Designing a helical minibinder against a DUF4440 domain-containing protein

A surface made largely of loops poses a mixed chemical problem: a binder must cover small nonpolar side chains while finding partners for the backbone groups and charges between them. The site studied here, on a DUF4440 domain-containing protein from Maritimibacter, was such a surface. All structures and binding effects described below were predicted by computation, and none was measured.

Target sequence: MTSLDDTPAAESLWAEEENFWLEGPDFYRAHMVPDAVMDFPEPTGLLKGEQVLNALENAPRWDSVSFFDRDVEKLGNKARLTYRAEGKRDGVAAYVAKCESVYVKSAGDWLLTCHKQVPLER

Starting 69-residue minibinder: MSMEELVKKLRRLLRKYIGKDWQAEFALAMIEQYEKEKEKGEDEEKRKFYEELFRRYIKYFERKLKERQ

A model of the two together, with the target as the first chain:
């Protein structure tokens, strides 16, 4: 199966995924479905819809993020991104996690429907 | 334990991790959001959400403290 990782369409999805790590609640509200589910690691756990936006209102964001082992599987109007992330913030040890995100295409825009992070110990 | 007591206990635990652990900083942000929403009036569903979340945070950071020894 041909990967979409290097096409313009795939890079648009990867740019959007990066912004979910770097941006705040206004970006989330504009780029996720209203009932999106974020399965964050312990102790935060699962957040849905408005809970996600509320959690981000005061949260610091990552200074930078890098994606490795990127893969995109597109089926109809859905796209699944899988990757290993490395997030960095000044003064904090780098955070490494295996991640999955599912987007749905709605009216020409890709909107995030779910996201999961599983921390990787090094 | 009241919400006020939960928050006091959680803030005490988080002091050991602020600036070192992104989960602790995220937990502090959730406390701040809870306090803003409380000032807007009572919402039982939101109170239960924060109570369960803060109890999870406390359990997690207490466990993490033991594991550092």

The binder's second helix, carrying positions 22 to 37, ran from target W62 and R89 along the target's N54 to A59 stretch. Its third helix, carrying positions 44 to 63, lay against the target's E42 to T44 loop and reached target L47 and Q51. Each variant was made by swapping binder residues in the current lead, initially the starting design, and was compared with that lead.

The W22A and Y60F variant was predicted to bind more weakly than the current lead. Binder W22 had rested against target P41, W62 and Y95, whereas alanine only grazed that region, and the salt bridge from binder E25 to target R89 disappeared. F60 kept the tyrosine's contacts with target E42 and P43, so losing the indole was the likelier cause.

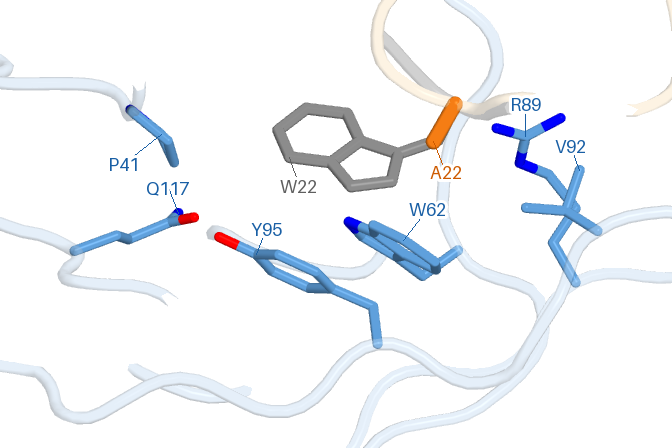
W22A is shown near target P41, W62, R89 and Y95, with the old side chain gray, the new one orange and target residues blue. The close-ups each come from a single predicted structure, whose polar contacts are dashed; the text goes by what most predictions agree on, which may be fewer bonds.

Together, F26Y, M30V, E32A and F49V greatly weakened the predicted interaction. Binder F26 had covered target T44, A55 and A59, while M30 met target A55, E32 met target N58, and F49 met target L47 and Q51. The variant could not be placed reliably, leaving no new contacts to explain the loss.

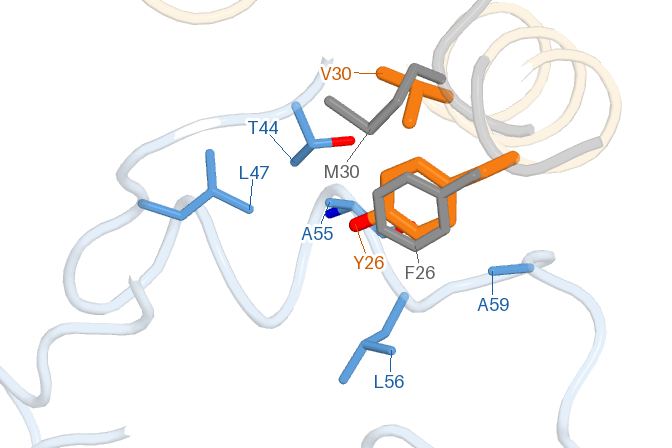
F26Y and M30V are shown near target T44, A55 and A59.

When W22H and Y57M were modeled, the complex was destabilized. Histidine stayed against target W62 and Y95 and hydrogen-bonded to target R89 and the A93 backbone. Methionine, lacking the tyrosine's ring and hydroxyl, retained target P43 but lost both packing and hydrogen bonding with T44. Binder Q23 and E25 also lost their polar links, and neither swap could be blamed alone.

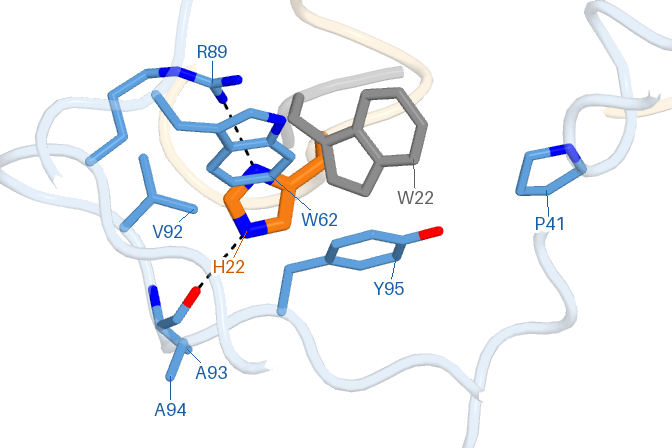
W22H is shown near target W62, R89, A93 and Y95.

With M30L and Y60M, the binder ranked below the current lead in predicted binding. Leucine preserved the contact with target A55, but M60 reached only target P43 where tyrosine had also covered E42. The salt bridge from binder R63 to target E42 went too, suggesting that the ring had helped organize this edge of the interface.

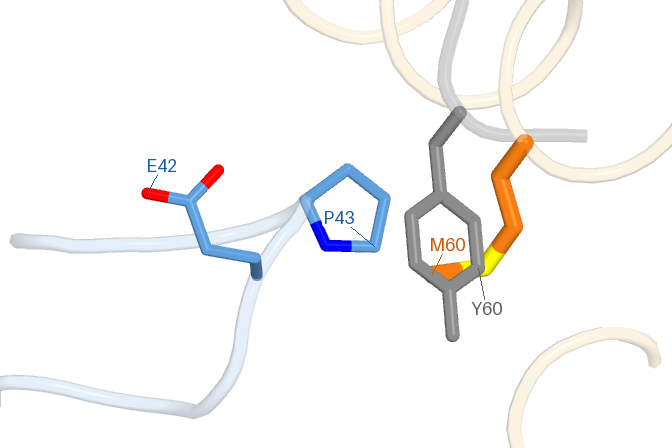
Y60M is shown beside target E42 and P43.

For the variant carrying A29L, E32L, F49D and Y60Q, computed binding was far weaker, and no dependable arrangement emerged. Leucine may have crowded target N58 and A59, where binder A29 had fitted, while aspartate put a charge where a ring had met target L47. Both explanations remained conjecture.

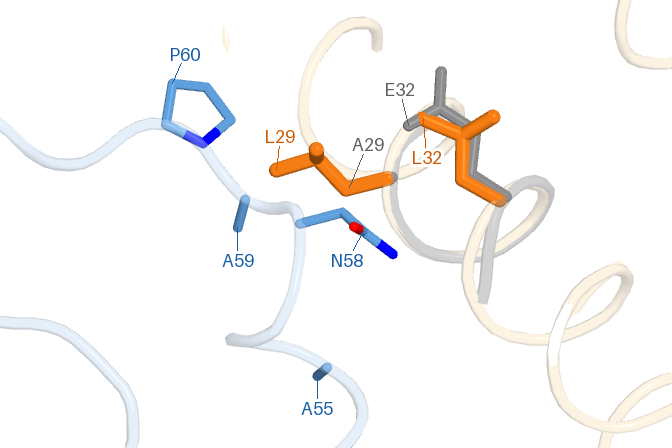
A29L and E32L are laid onto the earlier design's pose, near target N58, A59 and P60.

The pair A29E and Q33K sharply weakened the modeled interaction. Binder A29 had sat against target N58 and A59, and Q33 had touched target N54 and E57 while hydrogen-bonding to N58. Long, charged replacements may have been hard to accommodate there, although the new complex was too uncertain to show this.

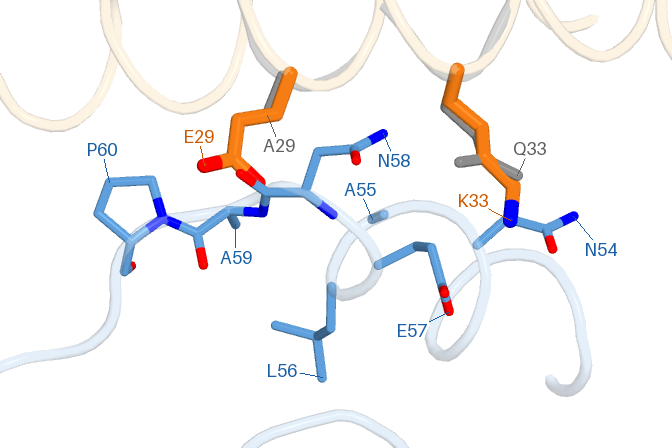
Q33K and A29E are laid onto the earlier design's pose, near target N54, E57, N58 and A59.

Modeling F26Y with Y60F gave a less stable complex. Y26 hydrogen-bonded to the backbone of target A55 but no longer packed against that residue or T44, while F60 again kept its contacts. Binder A29 shifted from target N58 and A59 to P60, and binder E37 approached the like charge of target E57. The added hydroxyl may have nudged the second helix out of position.

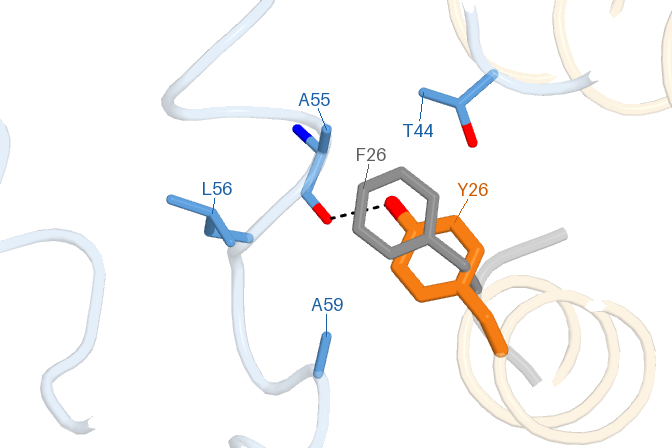
F26Y is shown near target T44, A55, L56 and A59.

With F26P and Q33H, predicted binding ranked alongside that of the current lead, which was retained. Proline exchanged the phenylalanine's contacts for target P60, and histidine kept only target E57. Binder W22 gained a backbone hydrogen bond with target R89 and contact with target V92, which perhaps offset the losses.

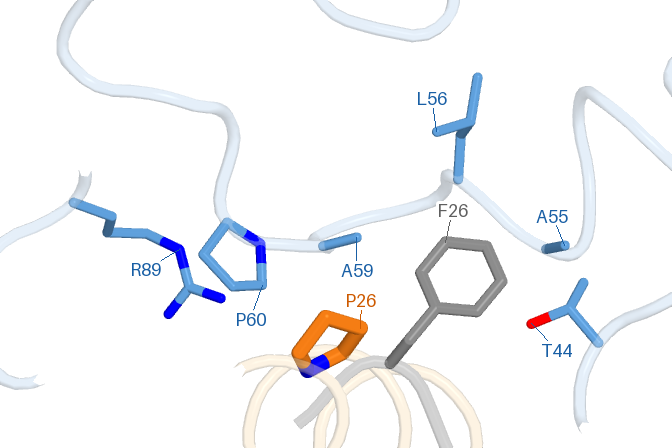
F26P is shown near target T44, A55, A59 and P60.

The Q23F, Q33H, F49Y and Y60R variant was expected to bind far more weakly. Phenylalanine removed the amide through which binder Q23 had bonded to the backbone of target E42, and arginine replaced the ring lying over target E42 and P43. Without a trustworthy structure, the damage could not be apportioned.

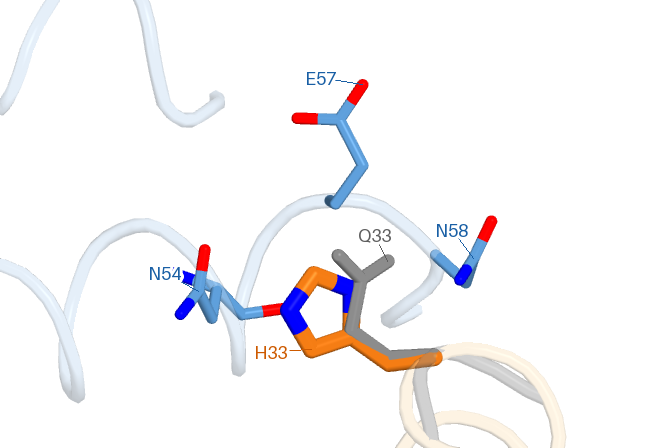
Q33H is laid onto the earlier design's pose, near target N54, E57 and N58.

The effect of W22P and Y57F was a much weaker predicted interaction. Proline touched only target V92, abandoning the tryptophan's partners. F57 kept target P43 but lost T44, having no hydroxyl to bond with it. Binder Q33 gained hydrogen bonds to the target backbone, apparently too little compensation, as binder E25 also lost its salt bridge and A29 its packing.

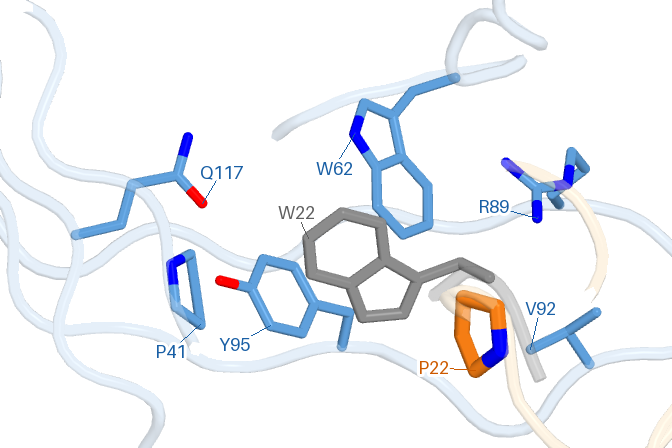
W22P is shown near target P41, W62, V92 and Y95.

When W22F, F26L, A29L and F49S were modeled, the complex was severely destabilized and had no well-defined geometry. These swaps shrank the aromatic side chains that had faced target W62, A55 and L47, while enlarging the alanine beside target N58. Lost nonpolar coverage and crowding were both plausible causes.

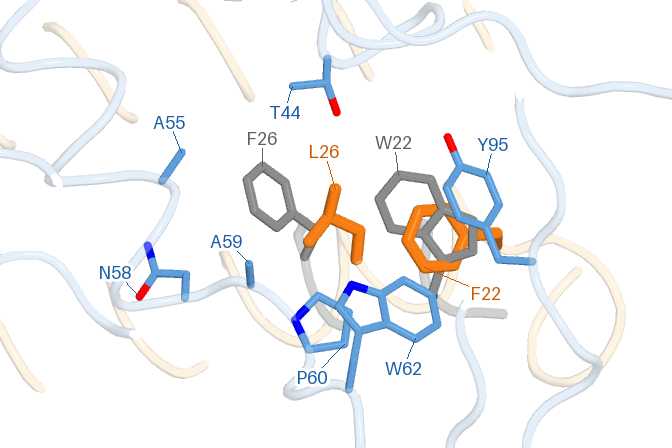
W22F and F26L are shown near target A55, A59, W62 and Y95.

With E25D and Q33T, the binder ranked above the current lead in predicted binding. Aspartate, a methylene shorter than glutamate, kept the salt bridge to target R89 and added contact with target P60. Threonine preserved the glutamine's contact with target N54 and its hydrogen bond to N58, and it bonded to the N54 backbone while giving up target E57. Shorter polar groups may have made these bonds at a lower cost in flexibility. Both swaps were carried forward.

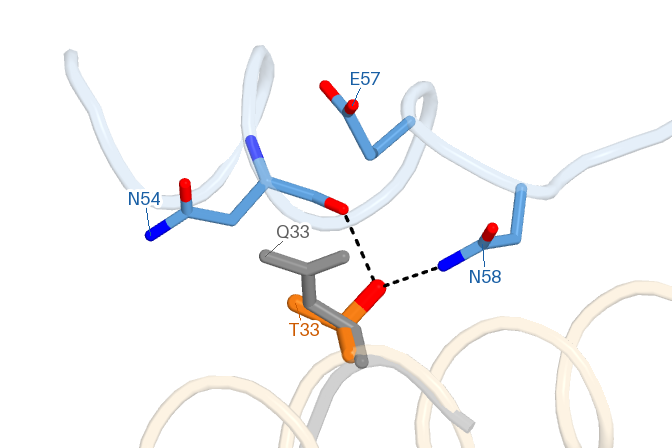
Q33T is shown beside target N54, E57 and N58.

For the W22T and A29H variant, predicted binding fell far below that of the new lead. Threonine made no lasting contact where tryptophan had met target P41, W62 and Y95. Histidine kept target A59 and bonded to the A55 backbone, but binder Q23, D25 and F26 lost contacts with target E42, P60 and L47, respectively. The vacated space and the added bulk may both have contributed.

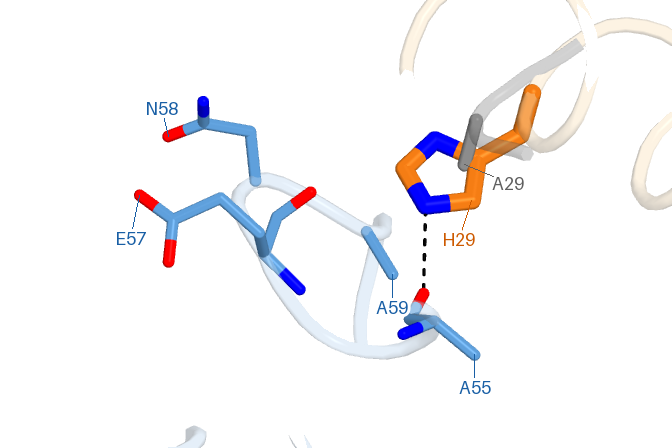
A29H is shown near target A55, N58 and A59.

Combining Q23M with F26T weakened the computed interaction. Methionine lay against target E42 and P43 but could not reproduce the glutamine's hydrogen bond to the E42 backbone. Threonine made no persistent contact, whereas the lead's F26 had spanned target T44, L47, A55 and A59. New contacts between binder T33 and target E57 apparently did not make up the difference.

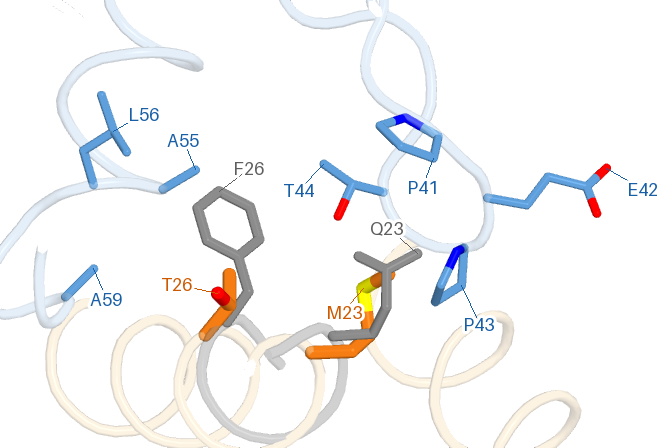
F26T and Q23M are shown near target E42, P43, T44, A55 and A59.

When A29G and E32K were modeled, the complex was stabilized. Glycine only brushed target N58, where alanine had met N58 and A59, and lysine lay against target N58 as glutamate had. Binder F26 lost target L47, so the contacts did not explain the gain. Glycine may have left the target loop more room, or a positive charge may have suited nearby target E57. Both swaps joined E25D and Q33T in the current lead.

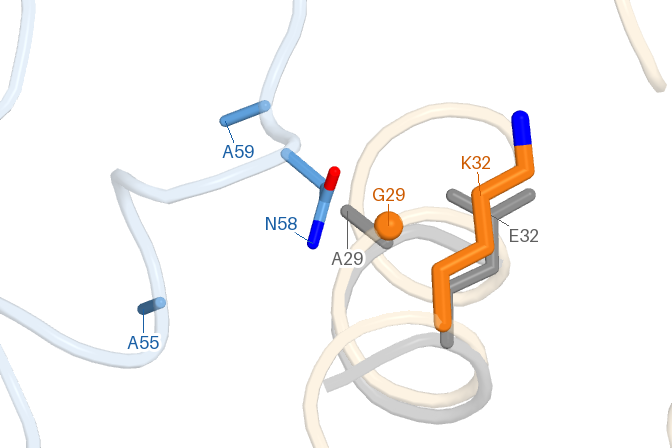
A29G and E32K are shown near target A55, N58 and A59.

With Y57W and R63Q, the binder was expected to rank below the current lead. Tryptophan kept target P43 but lost the tyrosine's packing and hydrogen bond with T44. Neutral glutamine gave up the arginine's salt bridge to target E42, and binder Y60 also slipped off that residue. Either swap could have loosened the hold on this loop.

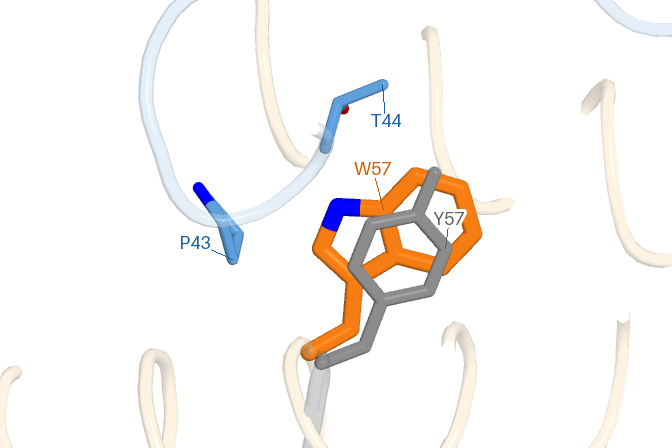
Y57W is shown beside target P43 and T44.

The W22Y and R56L variant had weaker predicted binding than the current lead. Tyrosine left target P41 and Y95 to lie against P60, W62 and R89, hydrogen-bonding to target R61 and the P60 backbone. Leucine merely skimmed target P43, and its nonpolar side chain could not replace the arginine's bonds to the P43 and T44 backbone. That loss, or the departure of binder T33 from target N54, may have outweighed the new contacts.

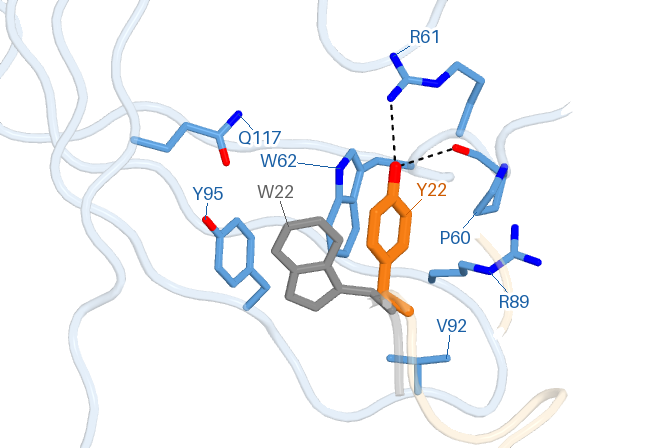
W22Y is shown near target P60, R61, W62 and R89.

Together, W22H, K36Q, E44P and Y50F strengthened the predicted interaction, and all were kept. Histidine gave up target P41 and Y95, settled against P60, W62 and R89, and hydrogen-bonded to R89. Q36 bonded to target N58, which the lead's lysine no longer engaged, and F50 rested on target N54, which tyrosine had only grazed. Binder P44, like the glutamate before it, made no sustained contact, though proline can suit the start of a helix. Binder F26 moved from target T44 toward L56 and P60. Since W22H had also appeared in a losing variant, with Y57M, the gain could not be credited to histidine alone.

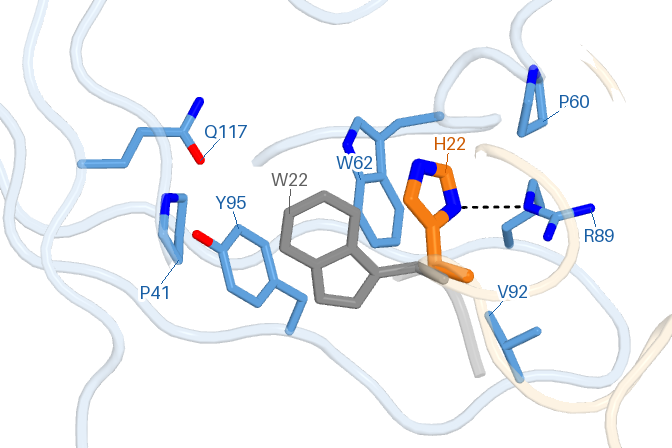
W22H is shown near target P41, P60, W62 and R89.

This variant was the best design overall, with predicted binding far stronger than that of the start. It carried W22H, E25D, A29G, E32K, Q33T, K36Q, E44P and Y50F.

Final sequence: MSMEELVKKLRRLLRKYIGKDHQADFALGMIKTYEQEKEKGEDPEKRKFFEELFRRYIKYFERKLKERQ

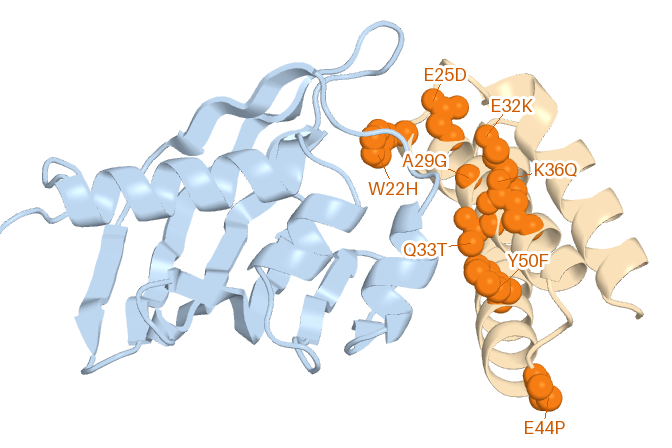
The whole final complex is shown with the target pale blue, the binder pale orange and the side chains that differ from the start as orange spheres.

On the binder's second helix, the predictions favored histidine or tryptophan at 22 against target W62, glutamine at 23 for the target E42 backbone, and a short acid at 25 for target R89. Phenylalanine at 26 suited the nonpolar patch around target A55 and A59, although proline was tolerated alongside Q33H. Around target N58, the preferred combination was a very small residue at 29, lysine at 32, and neutral hydrogen-bonding groups at 33 and 36. On the third helix, the favored design placed phenylalanines at 49 and 50 against the target's L47 to N54 region, and held the target's E42 to T44 loop with arginines at 56 and 63 and tyrosines at 57 and 60.

Because every variant combined swaps, these preferences remained inferences. The predictions disfavored variants that put a small residue at binder position 22, added bulk at 29, or removed the groups at 23, 56, 57 and 63 that supplied hydrogen bonds and a countercharge to the target's E42 to T44 loop.